# Designing a nanobody against endolysin

Target, endolysin: MLVARPDPIGIVTACNGDTKDVYAGQRFTRDECRARLEQRLIEHAEPVLTCTPGLRGRTYQLAAAVSFAYNIGPRAYCGSTTARRFNAGDWRGACRAINESDNGRPQWVTAGGRVLPGLVKRRATERAICERGL

Starting nanobody, numbered sequentially rather than by an antibody scheme: QVQLQESGGGSVQAGGSLRLSCVASGSILSIQIMDWYRQAPGKQRELVAGIGTNGISYYGDFVKGRFTISRDNAKNTVYLQMDSLKPEDTAVYYCAADRGREGSGDPDYWGHGTQVTVSS

The two are predicted to dock like this:
Amino acid sequence: MLVARPDPIGIVTACNGDTKDVYAGQRFTRDECRARLEQRLIEHAEPVLTCTPGLRGRTYQLAAAVSFAYNIGPRAYCGSTTARRFNAGDWRGACRAINESDNGRPQWVTAGGRVLPGLVKRRATERAICERGL
Amino acid sequence: QVQLQESGGGSVQAGGSLRLSCVASGSILSIQIMDWYRQAPGKQRELVAGIGTNGISYYGDFVKGRFTISRDNAKNTVYLQMDSLKPEDTAVYYCAADRGREGSGDPDYWGHGTQVTVSS
Repeated sequence: MLVARPDPIGIVTACNGDTKDVYAGQRFTRDECRARLEQRLIEHAEPVLTCTPGLRGRTYQLAAAVSFAYNIGPRAYCGSTTARRFNAGDWRGACRAINESDNGRPQWVTAGGRVLPGLVKRRATERAICERGL
Repeated sequence: QVQLQESGGGSVQAGGSLRLSCVASGSILSIQIMDWYRQAPGKQRELVAGIGTNGISYYGDFVKGRFTISRDNAKNTVYLQMDSLKPEDTAVYYCAADRGREGSGDPDYWGHGTQVTVSS
């Protein structure tokens, strides 16, 4: 059990043009980046696709959901408002619920009862990717 | 088990300022996040601002730098400084609080609200 799977947010960020962690000495076209992202998502997507099967073929929504589920845990993801709205076909509403309550309050941004700036940023990044192409 | 008491509401001309206060009492050691919400007639309640015990704050999009939330942990009090007030800021303003649990959407505890009225 010494091999940890890499956090998907790094791959998603790299392909969105926000990264300092591009493969050494190599730039990727948009098509190459999309293909690499799809391959890495397959490795992490099984729990997400089990509870939200409509994400199959929705590359950016799936990428965001995988990153979100990796961070909060697949069980919490599958019980979340985001997952419920994906299953209802409310794509934009699912993406919004990654970081925002019905009344506009940031959510999924705390640990140990404290608001964490790193989680605020991560949720916003995941939401932005989720909303891509919507 | 937690009581929230707002004060500082009232009437003001457009362009003016108000400062709201909210004092928490009761089982306050469990409170990690304190927020301000507002509700105008016929509209949904919406987030104005929130702040954690570590001083990290967040704001509703409509605020656009006009309001500032702050907190005095020793007094269990949160403040909302409202500057450059507009008639559309007219609403009942509610203090709210919760434990900041991961995944929590809206707060557990609510005050009774204080009226803010901004005249043209």

All structures and binding outcomes here are computed predictions, and none has been tested by experiment.

## CDR3 and CDR1 along the target loop

Problem: Binder P107, in CDR3, packs against target R105. What is the predicted effect of P107S on binding?

Solution: Negative, and strongly so. The variant has no reliable docked position. Proline probably offers both a nonpolar surface for the arginine and a rigid backbone, and serine supplies neither.

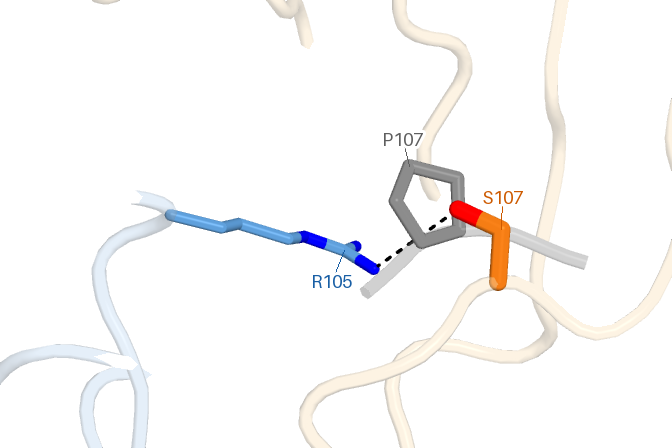
P107S beside target R105, with the old side chain gray, the new one orange and target residues blue. Only one of the repeated predictions is pictured each time, with dashes for its possible hydrogen bonds; the discussion ignores those that don't recur across predictions.

Problem: Binder D35, in CDR1, forms a salt bridge with target R105. Suppose D35S were present. Would predicted binding be poorer?

Solution: Yes, much poorer, and the binder cannot be placed with confidence. Serine is short and uncharged, so the likely cause is the loss of a negative partner for the arginine.

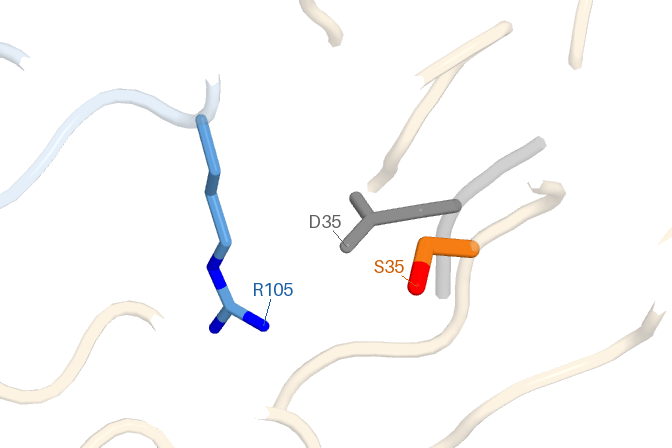
D35S beside target R105.

Problem: In CDR3, binder R99 grazes target G113, and binder G105 hydrogen-bonds through its backbone to target R105. Which is predicted to bind more tightly, R99G/G105L or the starting design?

Solution: The starting design, by far. No dependable complex emerges for the variant. Leucine may crowd the turn, or the new glycine may loosen the loop, but the two effects cannot be separated.

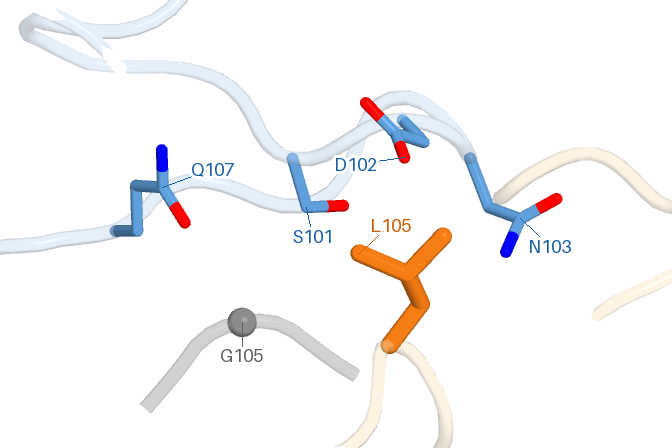
G105L overlaid on the earlier design's pose, near target S101, D102, N103 and Q107.

Problem: In CDR3, binder E102 packs on target W108, while binder G103 brushes target Q107 and W108. True or false: E102D/G103Y changes predicted binding very little.

Solution: True. The aspartate only skims target W108, T110 and A111, and the tyrosine stays as peripheral as the glycine. Elsewhere, binder I33 gains packing and T53 a hydrogen bond with target G113, and binder Y58 reaches target V115. These gains may offset the looser contact with the tryptophan. The starting design stays in place.

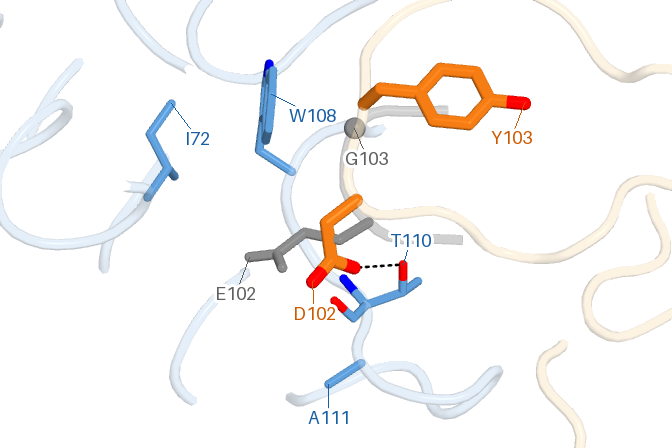
E102D/G103Y near target I72, W108, T110 and A111.

## CDR2 and CDR1 near target G113 and V115

Problem: Binder I56, in CDR2, packs on target V115 and P117. Is the I56V variant predicted to be the better binder?

Solution: Yes, predicted better, and I56V is carried forward. Valine touches the same two residues, so the contacts do not explain the gain. A branched side chain one carbon smaller may simply sit more easily on this nonpolar patch.

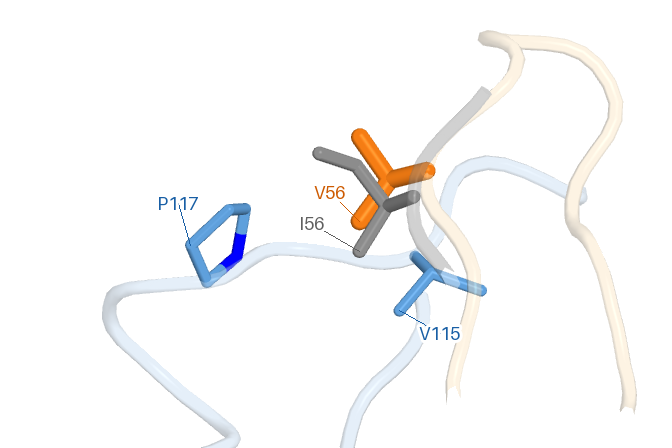
I56V beside target V115 and P117.

Problem: Binder Y58, in CDR2, packs on target P106. What does Y58Q do to predicted binding?

Solution: Negative, by a wide margin. The variant finds no convincing placement. Aromatic rings stack well against proline, and flexible, polar glutamine probably cannot replace that flat surface.

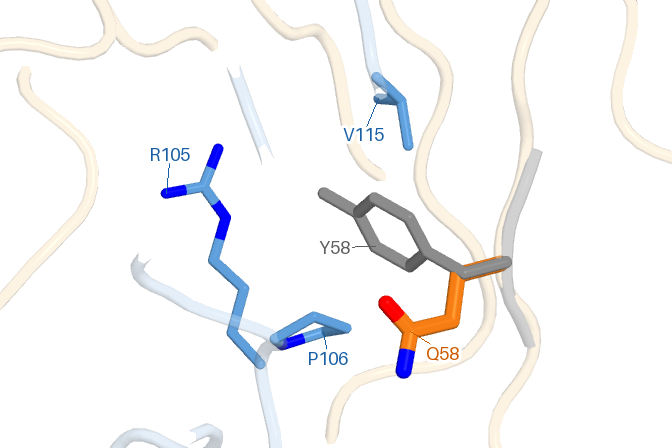
Y58Q overlaid on the earlier design's pose, near target R105, P106 and V115.

Problem: Binder I31, in CDR1, has no consistent target contact. Binder T53, in CDR2, hydrogen-bonds to the backbone of target G113 through both its backbone and its side chain. With I31L/T53S present, would the model expect a poorer binder?

Solution: No, a better one, and both mutations are kept. Serine preserves both hydrogen bonds, and leucine still has no steady partner. The contacts leave the gain unexplained, and neither mutation can be credited alone.

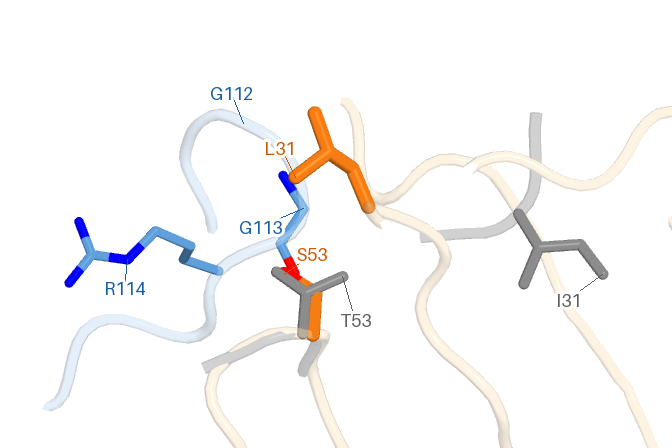
I31L/T53S near target G112, G113 and R114.

Problem: Binder I33, in CDR1, packs on target G113. Compare I33P with the best design so far: which has the tighter predicted binding?

Solution: The I33P variant, which becomes the best design so far. Proline still packs on target G113, and binder D35 gains packing against target R105. Binder Y58 loses its packing on that arginine, and binder G100 loses a backbone hydrogen bond to target T110. Proline may steady CDR1 enough to outweigh these losses.

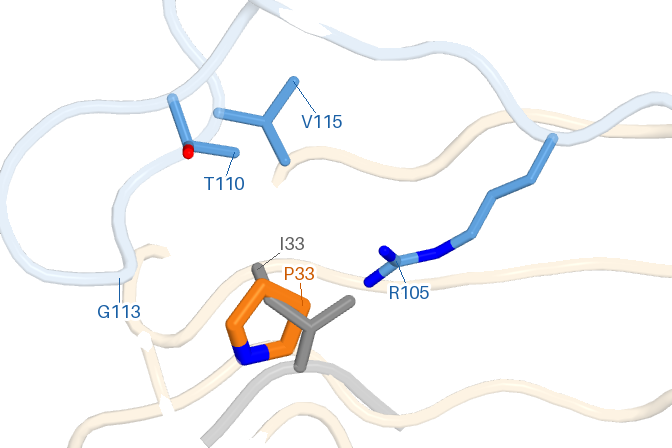
I33P among target R105, T110, G113 and V115.

## Around target R105 and the edge of CDR1

Problem: Binder Y58 now hydrogen-bonds to target R105 and packs on target P106 and V115. Binder D98, in CDR3, forms a salt bridge with the same arginine. True or false: Y58E/D98Y leaves predicted binding nearly unchanged.

Solution: False; predicted binding deteriorates sharply, and no trustworthy complex forms. The pair keeps one acid and one ring but exchanges their places. This suggests that their location matters, though either mutation could be responsible.

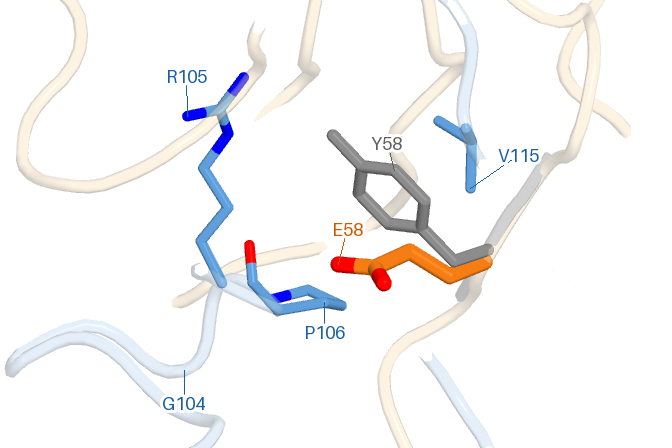
Y58E overlaid on the earlier design's pose, near target G104, R105, P106 and V115.

Problem: Binder L31, in CDR1, makes only glancing contact with target G112 and G113. Is L31Q predicted to bind better?

Solution: No, predicted comparable, so L31 stays. Glutamine is just as marginal, and a new backbone hydrogen bond between binder G103 and target W108 brings no clear benefit. The position probably lies too far out for polarity to matter much.

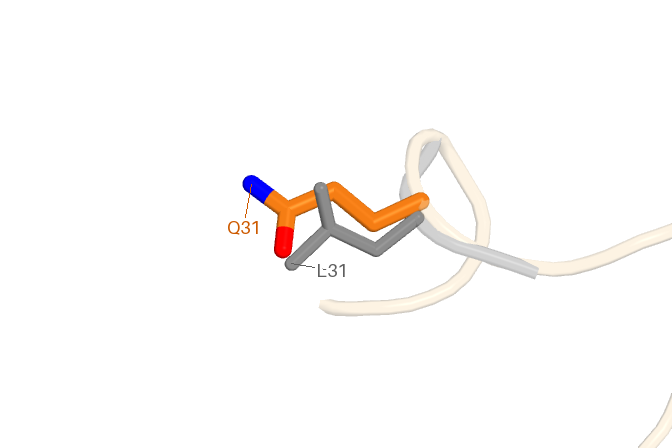
L31Q, with no target residue close enough to be drawn.

Problem: In CDR2, binder V56 packs on target V115, while binder Y58 contacts target R105, P106 and V115. How does V56L/Y58W affect predicted binding?

Solution: Negative, and heavily so. Leucine reaches target V115 and P117, and tryptophan packs on P106 and V115 but lacks the hydrogen bond to R105. The framework also suffers: binder Y37 loses its packing on target R105, and binder L47 loses its backbone hydrogen bond to target N103 and its packing on G104. One or both larger side chains may push the target loop away from the framework.

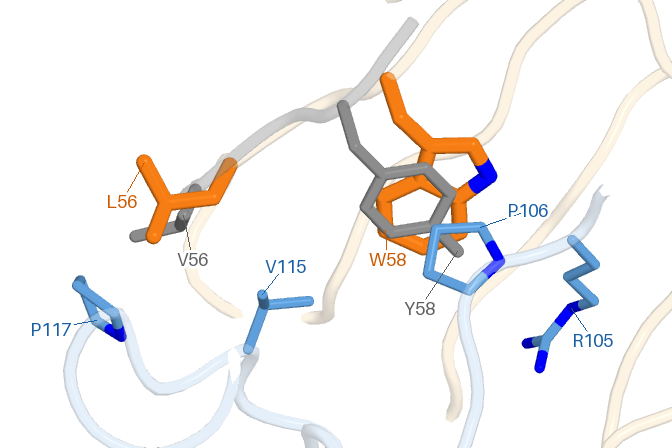
V56L/Y58W near target R105, P106, V115 and P117.

Problem: Binder P107 still rests against target R105. Suppose P107H were present. Would the design be a poorer binder in the prediction?

Solution: Yes, a far poorer one, with no reliable docking. Histidine has a ring, but it is bulkier and more polar and does not constrain the backbone. As with serine, the loss of proline's shape is a likely cause.

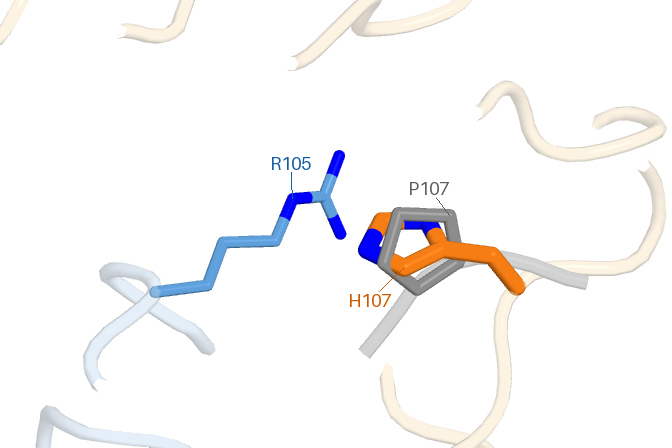
P107H overlaid on the earlier design's pose, beside target R105.

Problem: In CDR3, the backbone of binder G105 hydrogen-bonds to target R105. Binder D106 hydrogen-bonds to target S101 and the backbone of N103, and also packs on N103. Which is expected to bind more tightly, G105Y/D106Y or the best design so far?

Solution: The best design so far, by a long way. The variant's position is uncertain. Two large rings probably fit poorly in a turn that makes close polar contacts, although their separate effects are unknown.

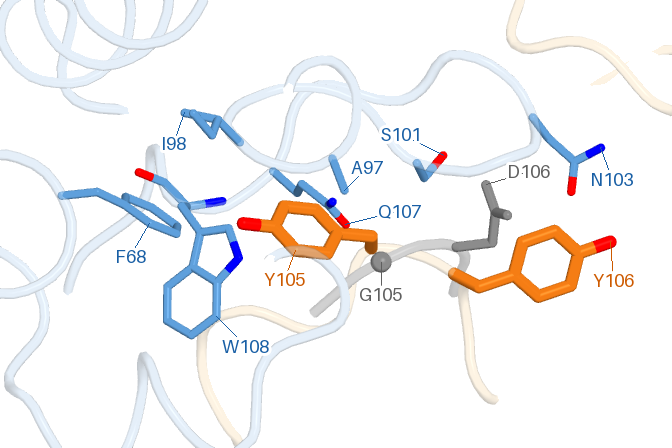
G105Y/D106Y overlaid on the earlier design's pose, near target residues including S101, N103, Q107 and W108.

## CDR2 and partner positions in CDR3 and CDR1

Problem: Binder G52, in CDR2, lightly touches target G113 and V115. True or false: G52H makes little difference to predicted binding.

Solution: False; predicted binding falls steeply, and the model cannot settle on a complex. Light contact need not mean spare room. Glycine may let the target approach closely because it has no side chain, or it may support the shape of CDR2.

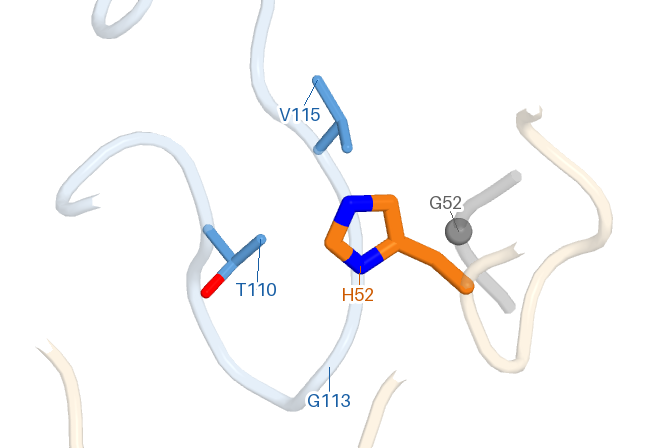
G52H near target T110, G113 and V115.

Problem: Binder Y58 lies against target P106 and V115 and hydrogen-bonds to target R105. Is Y58T predicted to be the better binder?

Solution: No, predicted much worse, with no credible placement. Threonine keeps a hydroxyl, but probably has neither the reach to bond with the arginine nor the surface to cover the nonpolar pair.

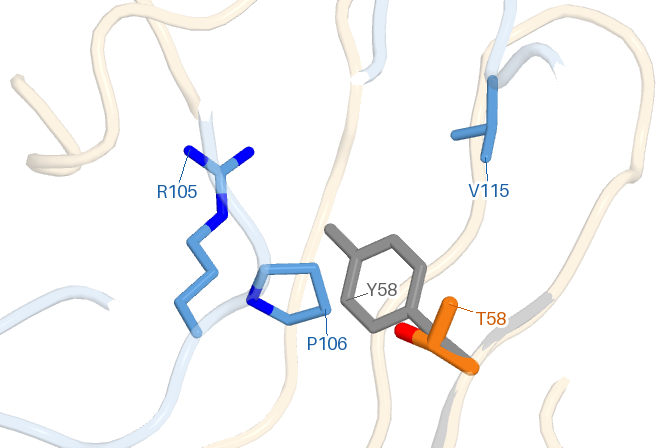
Y58T overlaid on the earlier design's pose, near target R105, P106 and V115.

Problem: Binder P107 contributes CDR3 packing on target R105. What is the predicted effect of P107Q?

Solution: Negative, and severely so. No well-defined complex results. Serine, histidine and glutamine differ in size yet fare alike, which points to proline's rigidity or compact nonpolar ring as the useful feature.

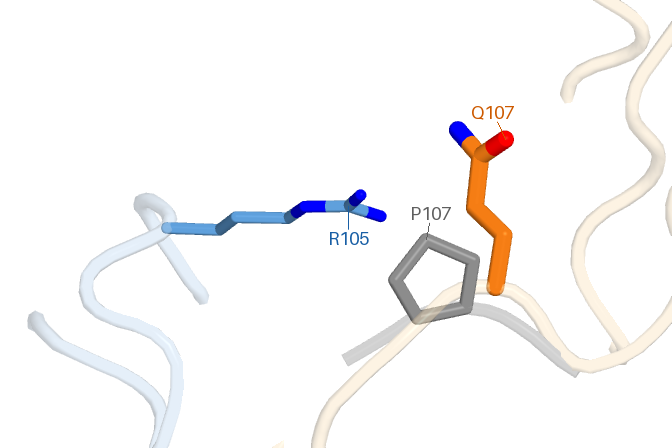
P107Q beside target R105.

Problem: Binder G52 skims target G113 and V115, and binder D98 pairs with the charge of target R105. If G52S/D98N were present, would predicted binding be poorer?

Solution: Yes, much poorer, and the docking is unreliable. Asparagine keeps roughly the shape of aspartate but cannot form a salt bridge, while serine adds a side chain where there may be no room. Either could account for the result.

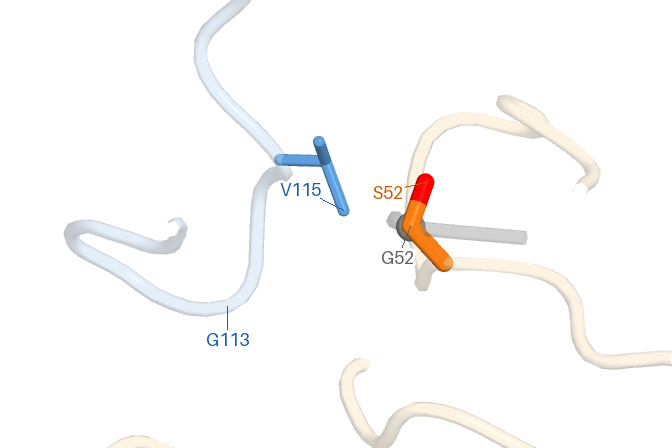
G52S near target G113 and V115.

Problem: Binder L31 grazes target G112 and G113, and binder S53 bonds to the G113 backbone through both its backbone and its hydroxyl. Which has the tighter predicted binding, L31F/S53I or the best design so far?

Solution: Neither; they look equivalent, and the mutations are not kept. Phenylalanine remains peripheral. Isoleucine retains the backbone hydrogen bond and packs on target G113 and R114, which may compensate for the missing hydroxyl.

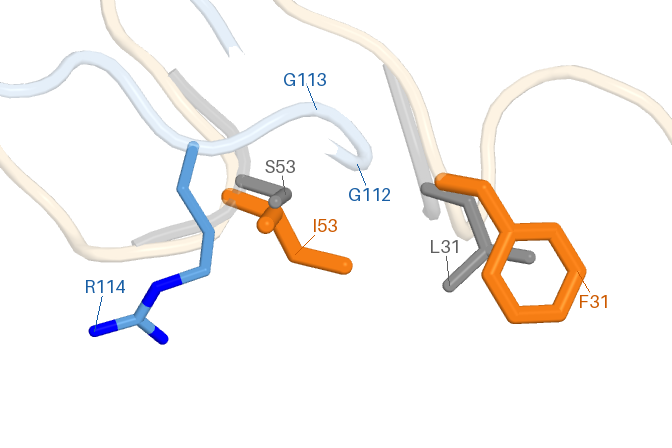
L31F/S53I near target G112, G113 and R114.

## The whole interface

The best design overall carries I31L/I33P/T53S/I56V. It is predicted to bind far better than the starting design, with a confidently modelled interface.

Final sequence: QVQLQESGGGSVQAGGSLRLSCVASGSILSLQPMDWYRQAPGKQRELVAGIGSNGVSYYGDFVKGRFTISRDNAKNTVYLQMDSLKPEDTAVYYCAADRGREGSGDPDYWGHGTQVTVSS

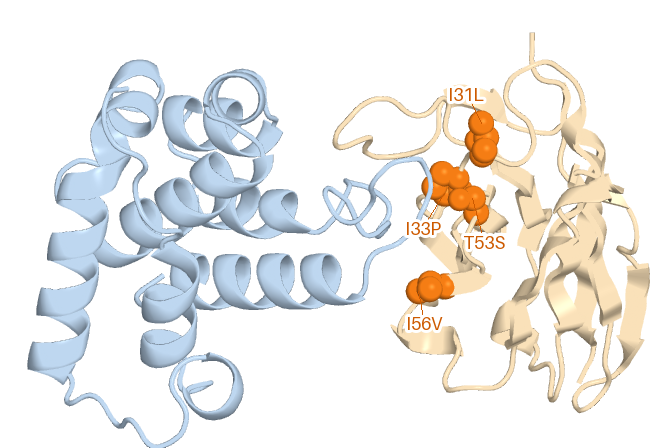
The final complex, with the target pale blue, the binder pale orange and side chains that differ from the start shown as orange spheres.

The predictions favor a binder that surrounds target R105. Binder D35 and D98 supply negative charges, P107 and framework Y37 and L47 supply packing, and Y58 and the G105 backbone supply hydrogen bonds. Single mutations support keeping the acid at 35, the proline at 107 and the tyrosine at 58, which also covers target P106 and V115. Binder D98, G105 and D106, the last bonding to target S101 and N103, look worth keeping too, although they change only in paired mutations.

Along target G113 to V115, the predictions favor compact binder side chains: proline at 33, glycine at 52 and valine at 56. Binder position 53 keeps its backbone bond to target G113 as threonine, serine or isoleucine, and N54 bonds to the backbone of target V115. Binder positions 31, 102 and 103 appear more forgiving.

The changes to avoid, by these predictions, are removing the acids near target R105, replacing binder P107 or Y58, and adding bulk at binder position 52 or in the turn at 105 and 106.